Q: The target is a probable nicotinate-nucleotide adenylyltransferase from a Gammaproteobacteria bacterium: MRAQPADGTLRTPGRVTALRAILGGTFDPVHVGHLHGAQAVRRELGLDSVTLVLSARPPHRSAAATAEDRWRMLQLAASDQAGIETSDVELRRGGPSYSIDTIRAFRSGGETVVWILGSDGLDAFRTWHEYEAFATACHLAVLVRPAVAVTAPPGFRETGEAAALSRHDTGLLFRMRAPMLDVSATRVRTSIARGGDASGLLTPAVWNYIRDRGLYRG

The starting design is an 88-residue minibinder: FKITDKKEKEILKLVKAQVEDEEFFSKQFEANVKNVLKEAKDDKDGSMTLEDVVDKIKNDGDTALELMGQPGEFDISEVKKVLERDDN

Co-folded model of the target and the binder:
Amino acid sequence: MRAQPADGTLRTPGRVTALRAILGGTFDPVHVGHLHGAQAVRRELGLDSVTLVLSARPPHRSAAATAEDRWRMLQLAASDQAGIETSDVELRRGGPSYSIDTIRAFRSGGETVVWILGSDGLDAFRTWHEYEAFATACHLAVLVRPAVAVTAPPGFRETGEAAALSRHDTGLLFRMRAPMLDVSATRVRTSIARGGDASGLLTPAVWNYIRDRGLYRG
Amino acid sequence: FKITDKKEKEILKLVKAQVEDEEFFSKQFEANVKNVLKEAKDDKDGSMTLEDVVDKIKNDGDTALELMGQPGEFDISEVKKVLERDDN
Repeated sequence: MRAQPADGTLRTPGRVTALRAILGGTFDPVHVGHLHGAQAVRRELGLDSVTLVLSARPPHRSAAATAEDRWRMLQLAASDQAGIETSDVELRRGGPSYSIDTIRAFRSGGETVVWILGSDGLDAFRTWHEYEAFATACHLAVLVRPAVAVTAPPGFRETGEAAALSRHDTGLLFRMRAPMLDVSATRVRTSIARGGDASGLLTPAVWNYIRDRGLYRG
Repeated sequence: FKITDKKEKEILKLVKAQVEDEEFFSKQFEANVKNVLKEAKDDKDGSMTLEDVVDKIKNDGDTALELMGQPGEFDISEVKKVLERDDN
């Protein structure tokens, strides 16, 4: 059945490959925990940039802000950050926002995909749409909360070597040295709803946007 | 009270000194303080009090230290002295 090798588009051992590191999220709103995690991945993997992909229609929850406001805040956060790019690929795609579809979209451009997630997301990995397909579609980069164990999901093997991510197409898990920060969009939204000052958890541009638009008021 | 360019420069130097070893948080905290000081400087209605500005900078500093995993609180005392100073 699999007797049909692709010709000159197959990757060969030892070929230097462009890595595309992606942090997907609802970004409701984007906060310093997201930016810190993305920058940690960028530095530790030696990348020019990390791409933040907005989850336009998250399948498991309703976003508090509209996709348009979340996209605008994501762009604002990225504009002040060296090495952070944004993508609206899921806004342009119909239907629920599934990570595997986003991974496939970037892979069709010929890049090796490194999907960034926190250790909490890794624990829930078996609930992800088509979770078994990820190990043949991408690598994982995991940010670990203190005291949370990391177990490689089916088909992934942990590597201690960042360079291995360039030598293999898929199936590796790399544990980031930098920790996952204890900041959540829920903490941000809850603080704002109670009339609190969330400026320390956000970039100034995002905080100004939230105030100007009246977002997240309780 | 009044935010002059001299005060802003002094305050940014003071806040940077307390977080300078952590590039990401130093830049993030400095940007947040710049924003607060510009809001106070541009406050046409006079709705921001000295205490509001002090509280905002303190909160941002405490948050930065917490996120860096450093024990203790941001020392607001020298920033408060600069804010309280009557430069004329």

Where do they meet?

A: The binder's second and third helices lie against a site that includes the target's helical residues V32, L35, H36, R187, S199 to L201, P204, N208 and R211, and its loop residues L181 to V183, D197, L202 and T203. All structures and binding effects here are computed, not measured.

Q: Suppose the binder carries L67->H, replacing a third-helix leucine that rests on target V183. Is it predicted to bind more poorly?

A: Yes, much more poorly. No reliable bound arrangement emerges, perhaps because a polar ring suits this greasy spot badly.

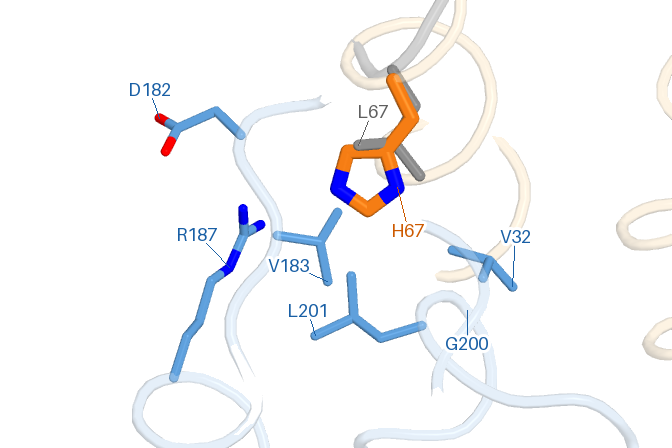
L67->H overlaid on the earlier pose near target V183, R187 and L201, with the old side chain gray, the new one orange and target residues blue. In every panel, a dashed line is a polar contact in that particular model; the discussion ignores those that don't recur across predictions.

Q: Take Q28->R + N59->E + T63->I. Binder Q28 touches target V32 and T203 and hydrogen-bonds to L202's backbone, N59 bonds to target D197's backbone, and T63 meets target G200 and L201. These swaps would impair recognition. True?

A: True, predicted recognition is severely impaired. The placement is uncertain, and no swap can be singled out, though glutamate might be repelled by target D197.

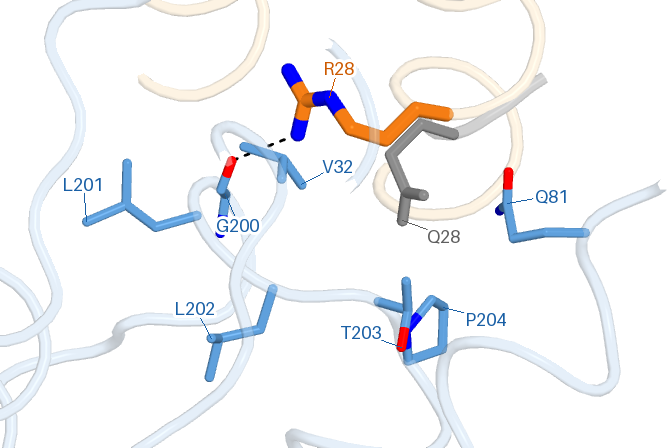
Q28->R beside target V32, L202 and T203.

Q: Binder E39, in the second helix, forms a salt bridge with target R211. Does E39->L damage binding?

A: It doesn't; predicted binding improves greatly, and this candidate becomes the current lead. Leucine makes no lasting target contact, binder N32 leaves target P204, and binder E66 sits near the like-charged target D182. These contacts don't explain the gain, but the salt bridge appears dispensable.

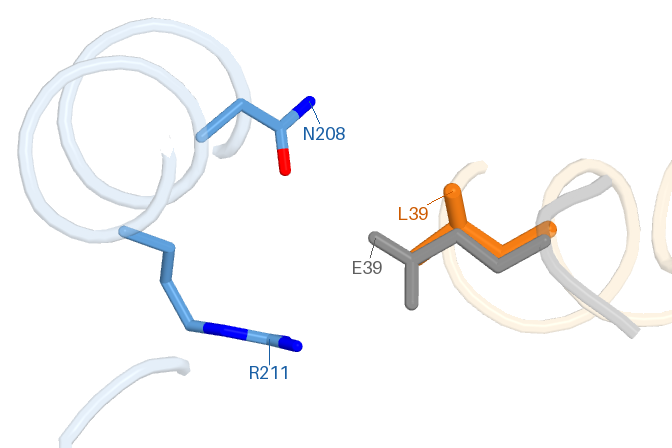
E39->L near target N208 and R211.

Q: What happens with K13->L + E66->D + L67->H? Binder K13 has no regular target contact, E66 pairs with target R187, and L67 touches target V183.

A: Binding likely falls steeply, and no convincing complex is predicted. The histidine, harmful alone earlier, could account for this.

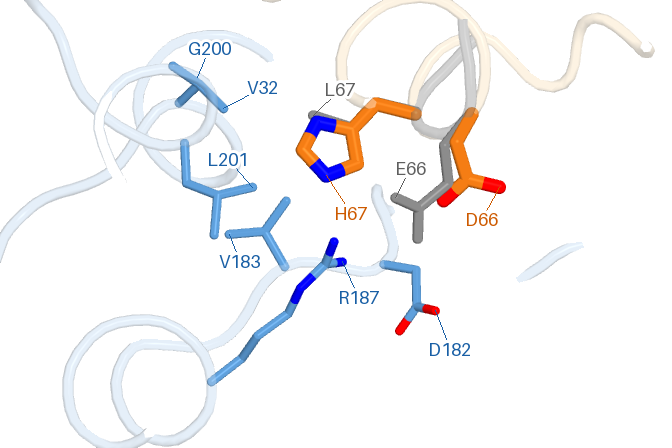
L67->H + E66->D overlaid on the earlier pose near target D182, V183 and R187.

Q: Binder Q28 meets target V32 and L202's backbone, while E66 and L67 still meet target R187 and V183. True or false: Q28->M + E66->D + L67->H would boost affinity.

A: False; predicted affinity drops sharply, with no dependable pose. With the histidine present, this says little about methionine.

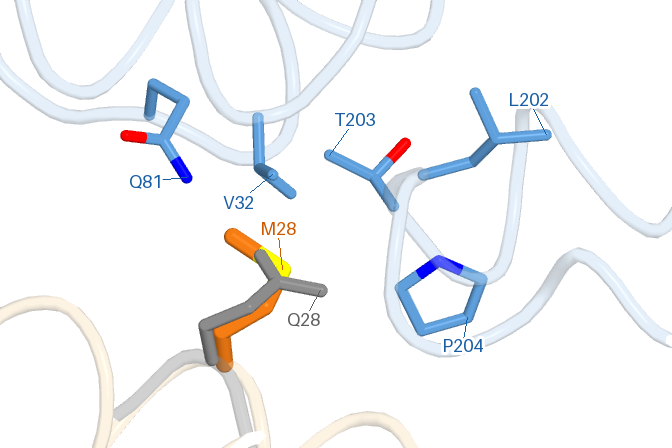
Q28->M near target V32, L202 and T203.

Q: Suppose L50->K is present, at a third-helix position with no persistent target contact. Is this a poorer binder?

A: Yes, it is predicted to be poorer. Lysine makes no regular contact either, but binder N59 loses its hydrogen bond to target D197. The leucine may help hold the binder's own helices in place.

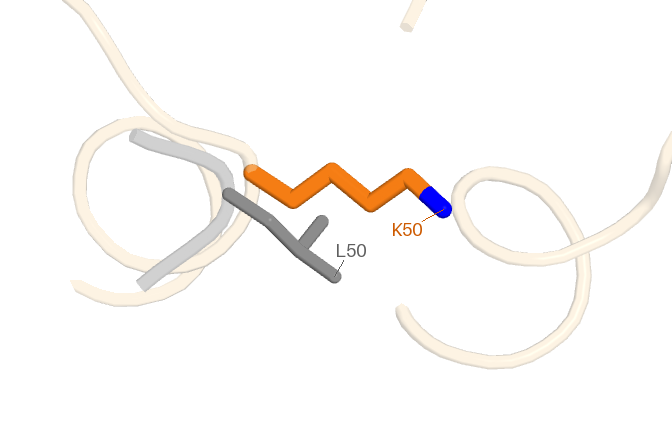
L50->K, with no target residue near enough to show.

Q: Binder A31, in the second helix, sits against target P204. The claim is that A31->S would impair recognition. True?

A: True, and the predicted loss is large. The binder finds no clear position. Serine is barely bigger, so the likely trouble is a hydroxyl against the nonpolar proline ring, or a less stable helix.

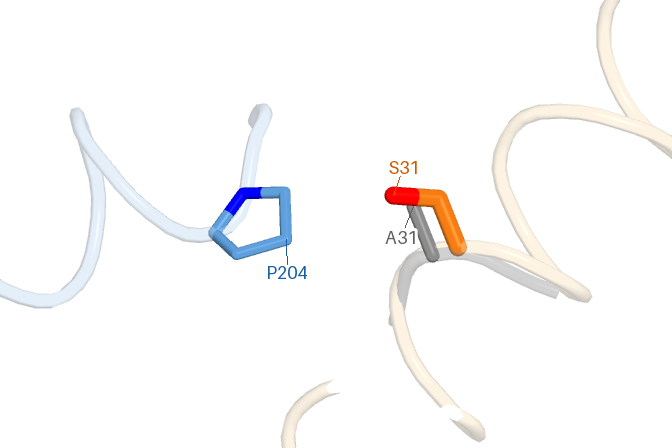
A31->S beside target P204.

Q: Assess whether K13->L alone damages binding. This first-helix lysine has no steady hold on the target.

A: It does; predicted binding suffers. Leucine has no hold either. Binder F24 loses target V32, while binder N32 and D60 gain contact with target P204 and S199. The effect seems indirect, and its cause is unclear.

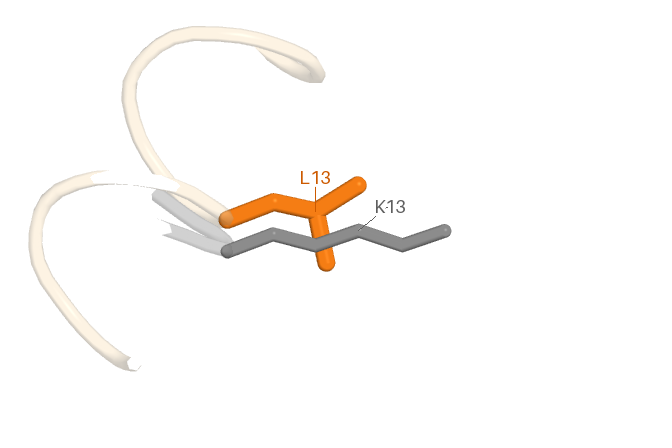
K13->L, with no target residue in drawing range.

Q: What about A31->L + N35->A + D60->S? Binder A31 and N35 touch target P204, and N35 hydrogen-bonds to target N208. Binder D60 bonds to target S199 and G200's backbone, close to the like-charged D197.

A: Binding likely goes down a long way. Leucine and alanine still touch P204, but the N208 bond is gone and serine only grazes G200. Lost hydrogen bonds or crowding at position 31 could be responsible.

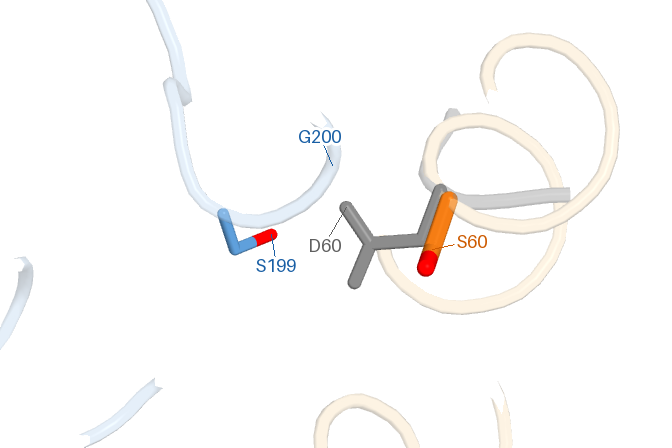
D60->S near target S199 and G200.

Q: Binder E66 forms a salt bridge with target R187, near target D182. True or false: E66->D alone would boost affinity.

A: False; computed affinity goes down. Aspartate keeps no regular contact, and binder Q28 loses target V32 and L202, although binder N32 regains target P204. The charge is unchanged, so the side chain is probably too short to reach R187.

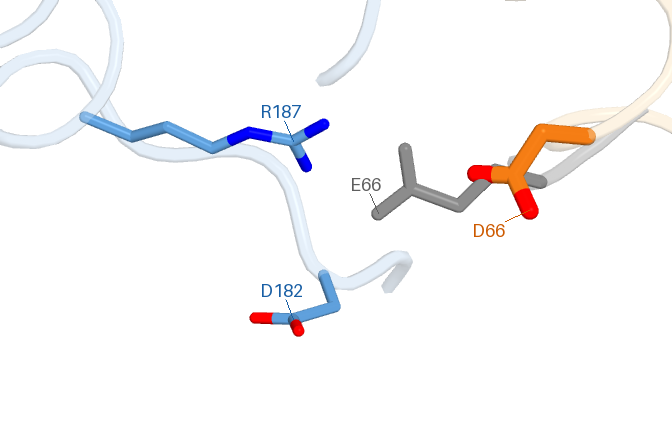
E66->D near target D182 and R187.

Q: Suppose F24->Y + N35->D + D60->Y are present. Binder F24 lies against target V32, L35 and H36, binder N35 meets target P204 and N208, and binder D60 bonds to target S199 and G200. Would binding be poorer?

A: Yes, far poorer in the prediction, with no trustworthy pose. A buried hydroxyl, a new charge or a bulky ring might each interfere; their effects can't be separated.

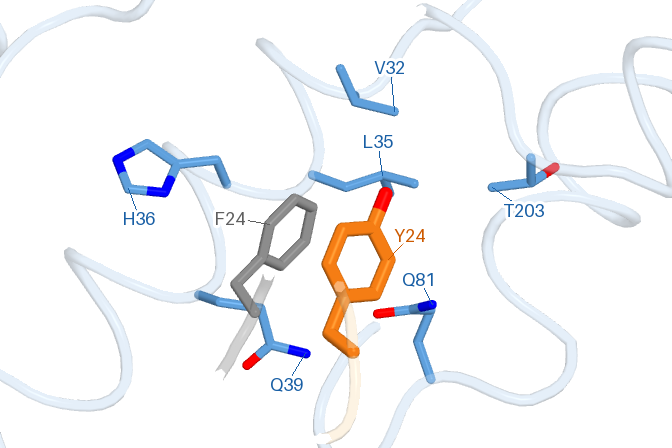
F24->Y near target V32, L35 and H36.

Q: Binder K56 forms a salt bridge with target D197, N59 bonds to that residue's backbone, and L67 touches target V183. K56->P + N59->L + L67->I would impair recognition. True?

A: True, predicted recognition weakens, and the binder sits differently. Proline meets target R177, leucine meets target R43, E44 and A178, and isoleucine meets target V32, L35, H36 and Q39. Proline may distort the third helix, and losing both links to D197 may encourage the move.

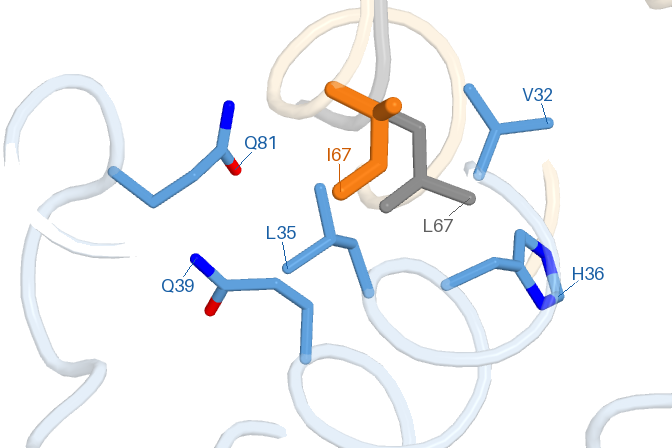
L67->I near target V32, L35, H36 and Q39, with the previous binder overlaid on the candidate's pose.

Q: Does A31->I + K56->D + L67->Q damage binding? The old residues contact target P204, D197 and V183, respectively.

A: It does; predicted binding suffers badly, and the pose changes. Isoleucine only brushes target D197, S199 and G200, aspartate lies against target R187, and glutamine skims target V32 and H36. Disturbing two nonpolar contacts while reversing a charge plausibly undoes the original fit.

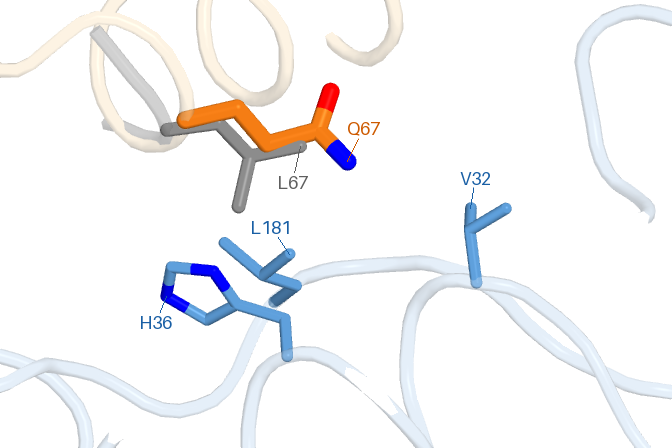
L67->Q near target V32, H36 and L181, with the previous binder overlaid on the candidate's pose.

Q: What happens when L67->H goes alone into the current lead, where the leucine still rests on target V183?

A: Binding likely drops heavily, again without a credible pose. Leucine at binder position 39 apparently can't make up for histidine here.

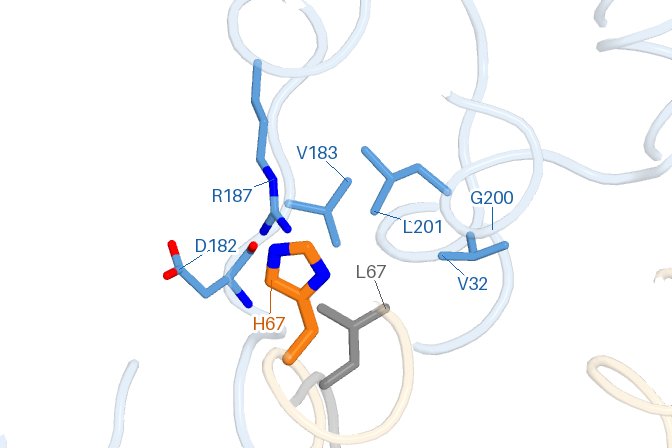
L67->H overlaid on the earlier pose near target V183 and L201.

Q: Binder Q28 meets target V32 and L202's backbone, D60 bonds to target S199 and G200 near D197, and T63 touches target G200 and L201. True or false: Q28->M + D60->L + T63->V would boost affinity.

A: True, predicted affinity rises greatly, making this the current lead, with E39->L retained. Methionine lies against target V32 and T203, leucine against S199, and valine against G200 and L201. Binder N32 trades its backbone bond from target S199 to L202 and touches P204. Binder L67 adds target L201, while binder K56 loses its salt bridge. More nonpolar packing and less repulsion from target D197 may explain the gain, but no single swap can be credited.

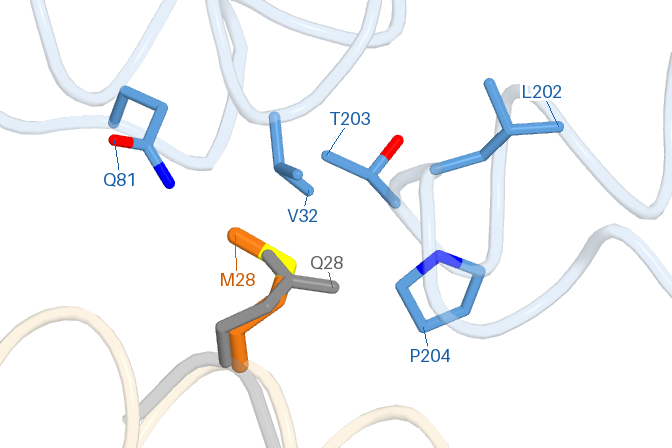
Q28->M beside target V32, L202 and T203.

Q: Suppose L67->F + G72->D + K81->Q are present. Binder L67 touches target V183 and L201; binder G72, in a loop, and K81, in the fourth helix, have no regular target contact. Is this a poorer binder?

A: Yes, predicted binding is poorer. Phenylalanine keeps both contacts and adds target V32 and L181, while the other two still make none. The ring may be too bulky, or the loop may need glycine's flexibility.

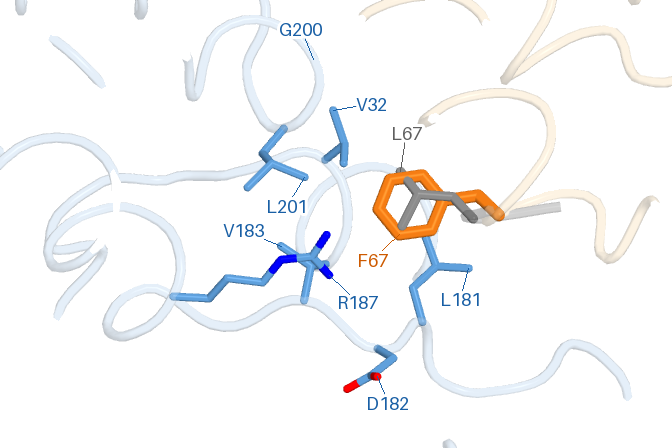
L67->F among target V32, L181, V183 and L201.

Q: Which design comes out best?

A: The one carrying Q28->M + E39->L + D60->L + T63->V, predicted to bind far better than the start, with a confidently modelled interface: FKITDKKEKEILKLVKAQVEDEEFFSKMFEANVKNVLKLAKDDKDGSMTLEDVVDKIKNLGDVALELMGQPGEFDISEVKKVLERDDN

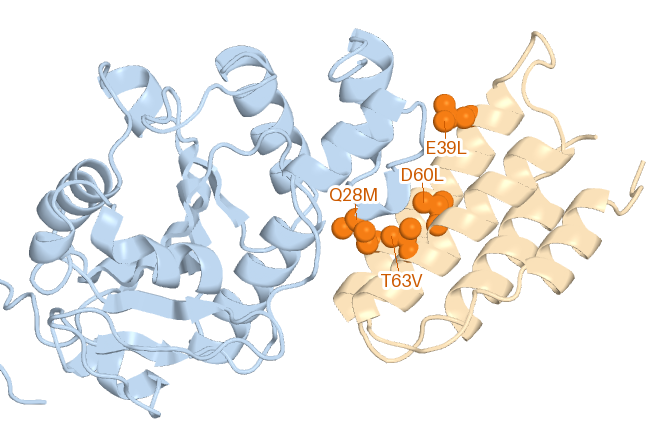
The final complex, with the target pale blue, the binder pale orange and side chains that differ from the start as orange spheres.

Q: What does this target want from a binder?

A: The predictions favor a largely nonpolar face on two helices. On the second, binder F24, F25 and M28 cover target V32, L35, H36, L181 and T203. A small alanine at 31 fits against target P204, flanked by binder N32 and N35, which hydrogen-bond to target L202's backbone and N208. Leucine is preferred to glutamate at 39, and in the final design it rests against target R211.

On the third helix, the predictions favor binder L60 and V63, assessed only together with M28, along target S199 to L201. They also favor a full-length glutamate at 66 for target R187, and leucine at 67 for target V183 and L201.

They argue against histidine at 67, serine at 31 and aspartate at 66, and against K13->L and L50->K despite their lack of target contact. Larger residues at 31 and other replacements at 67 also fare worse, though only in combinations.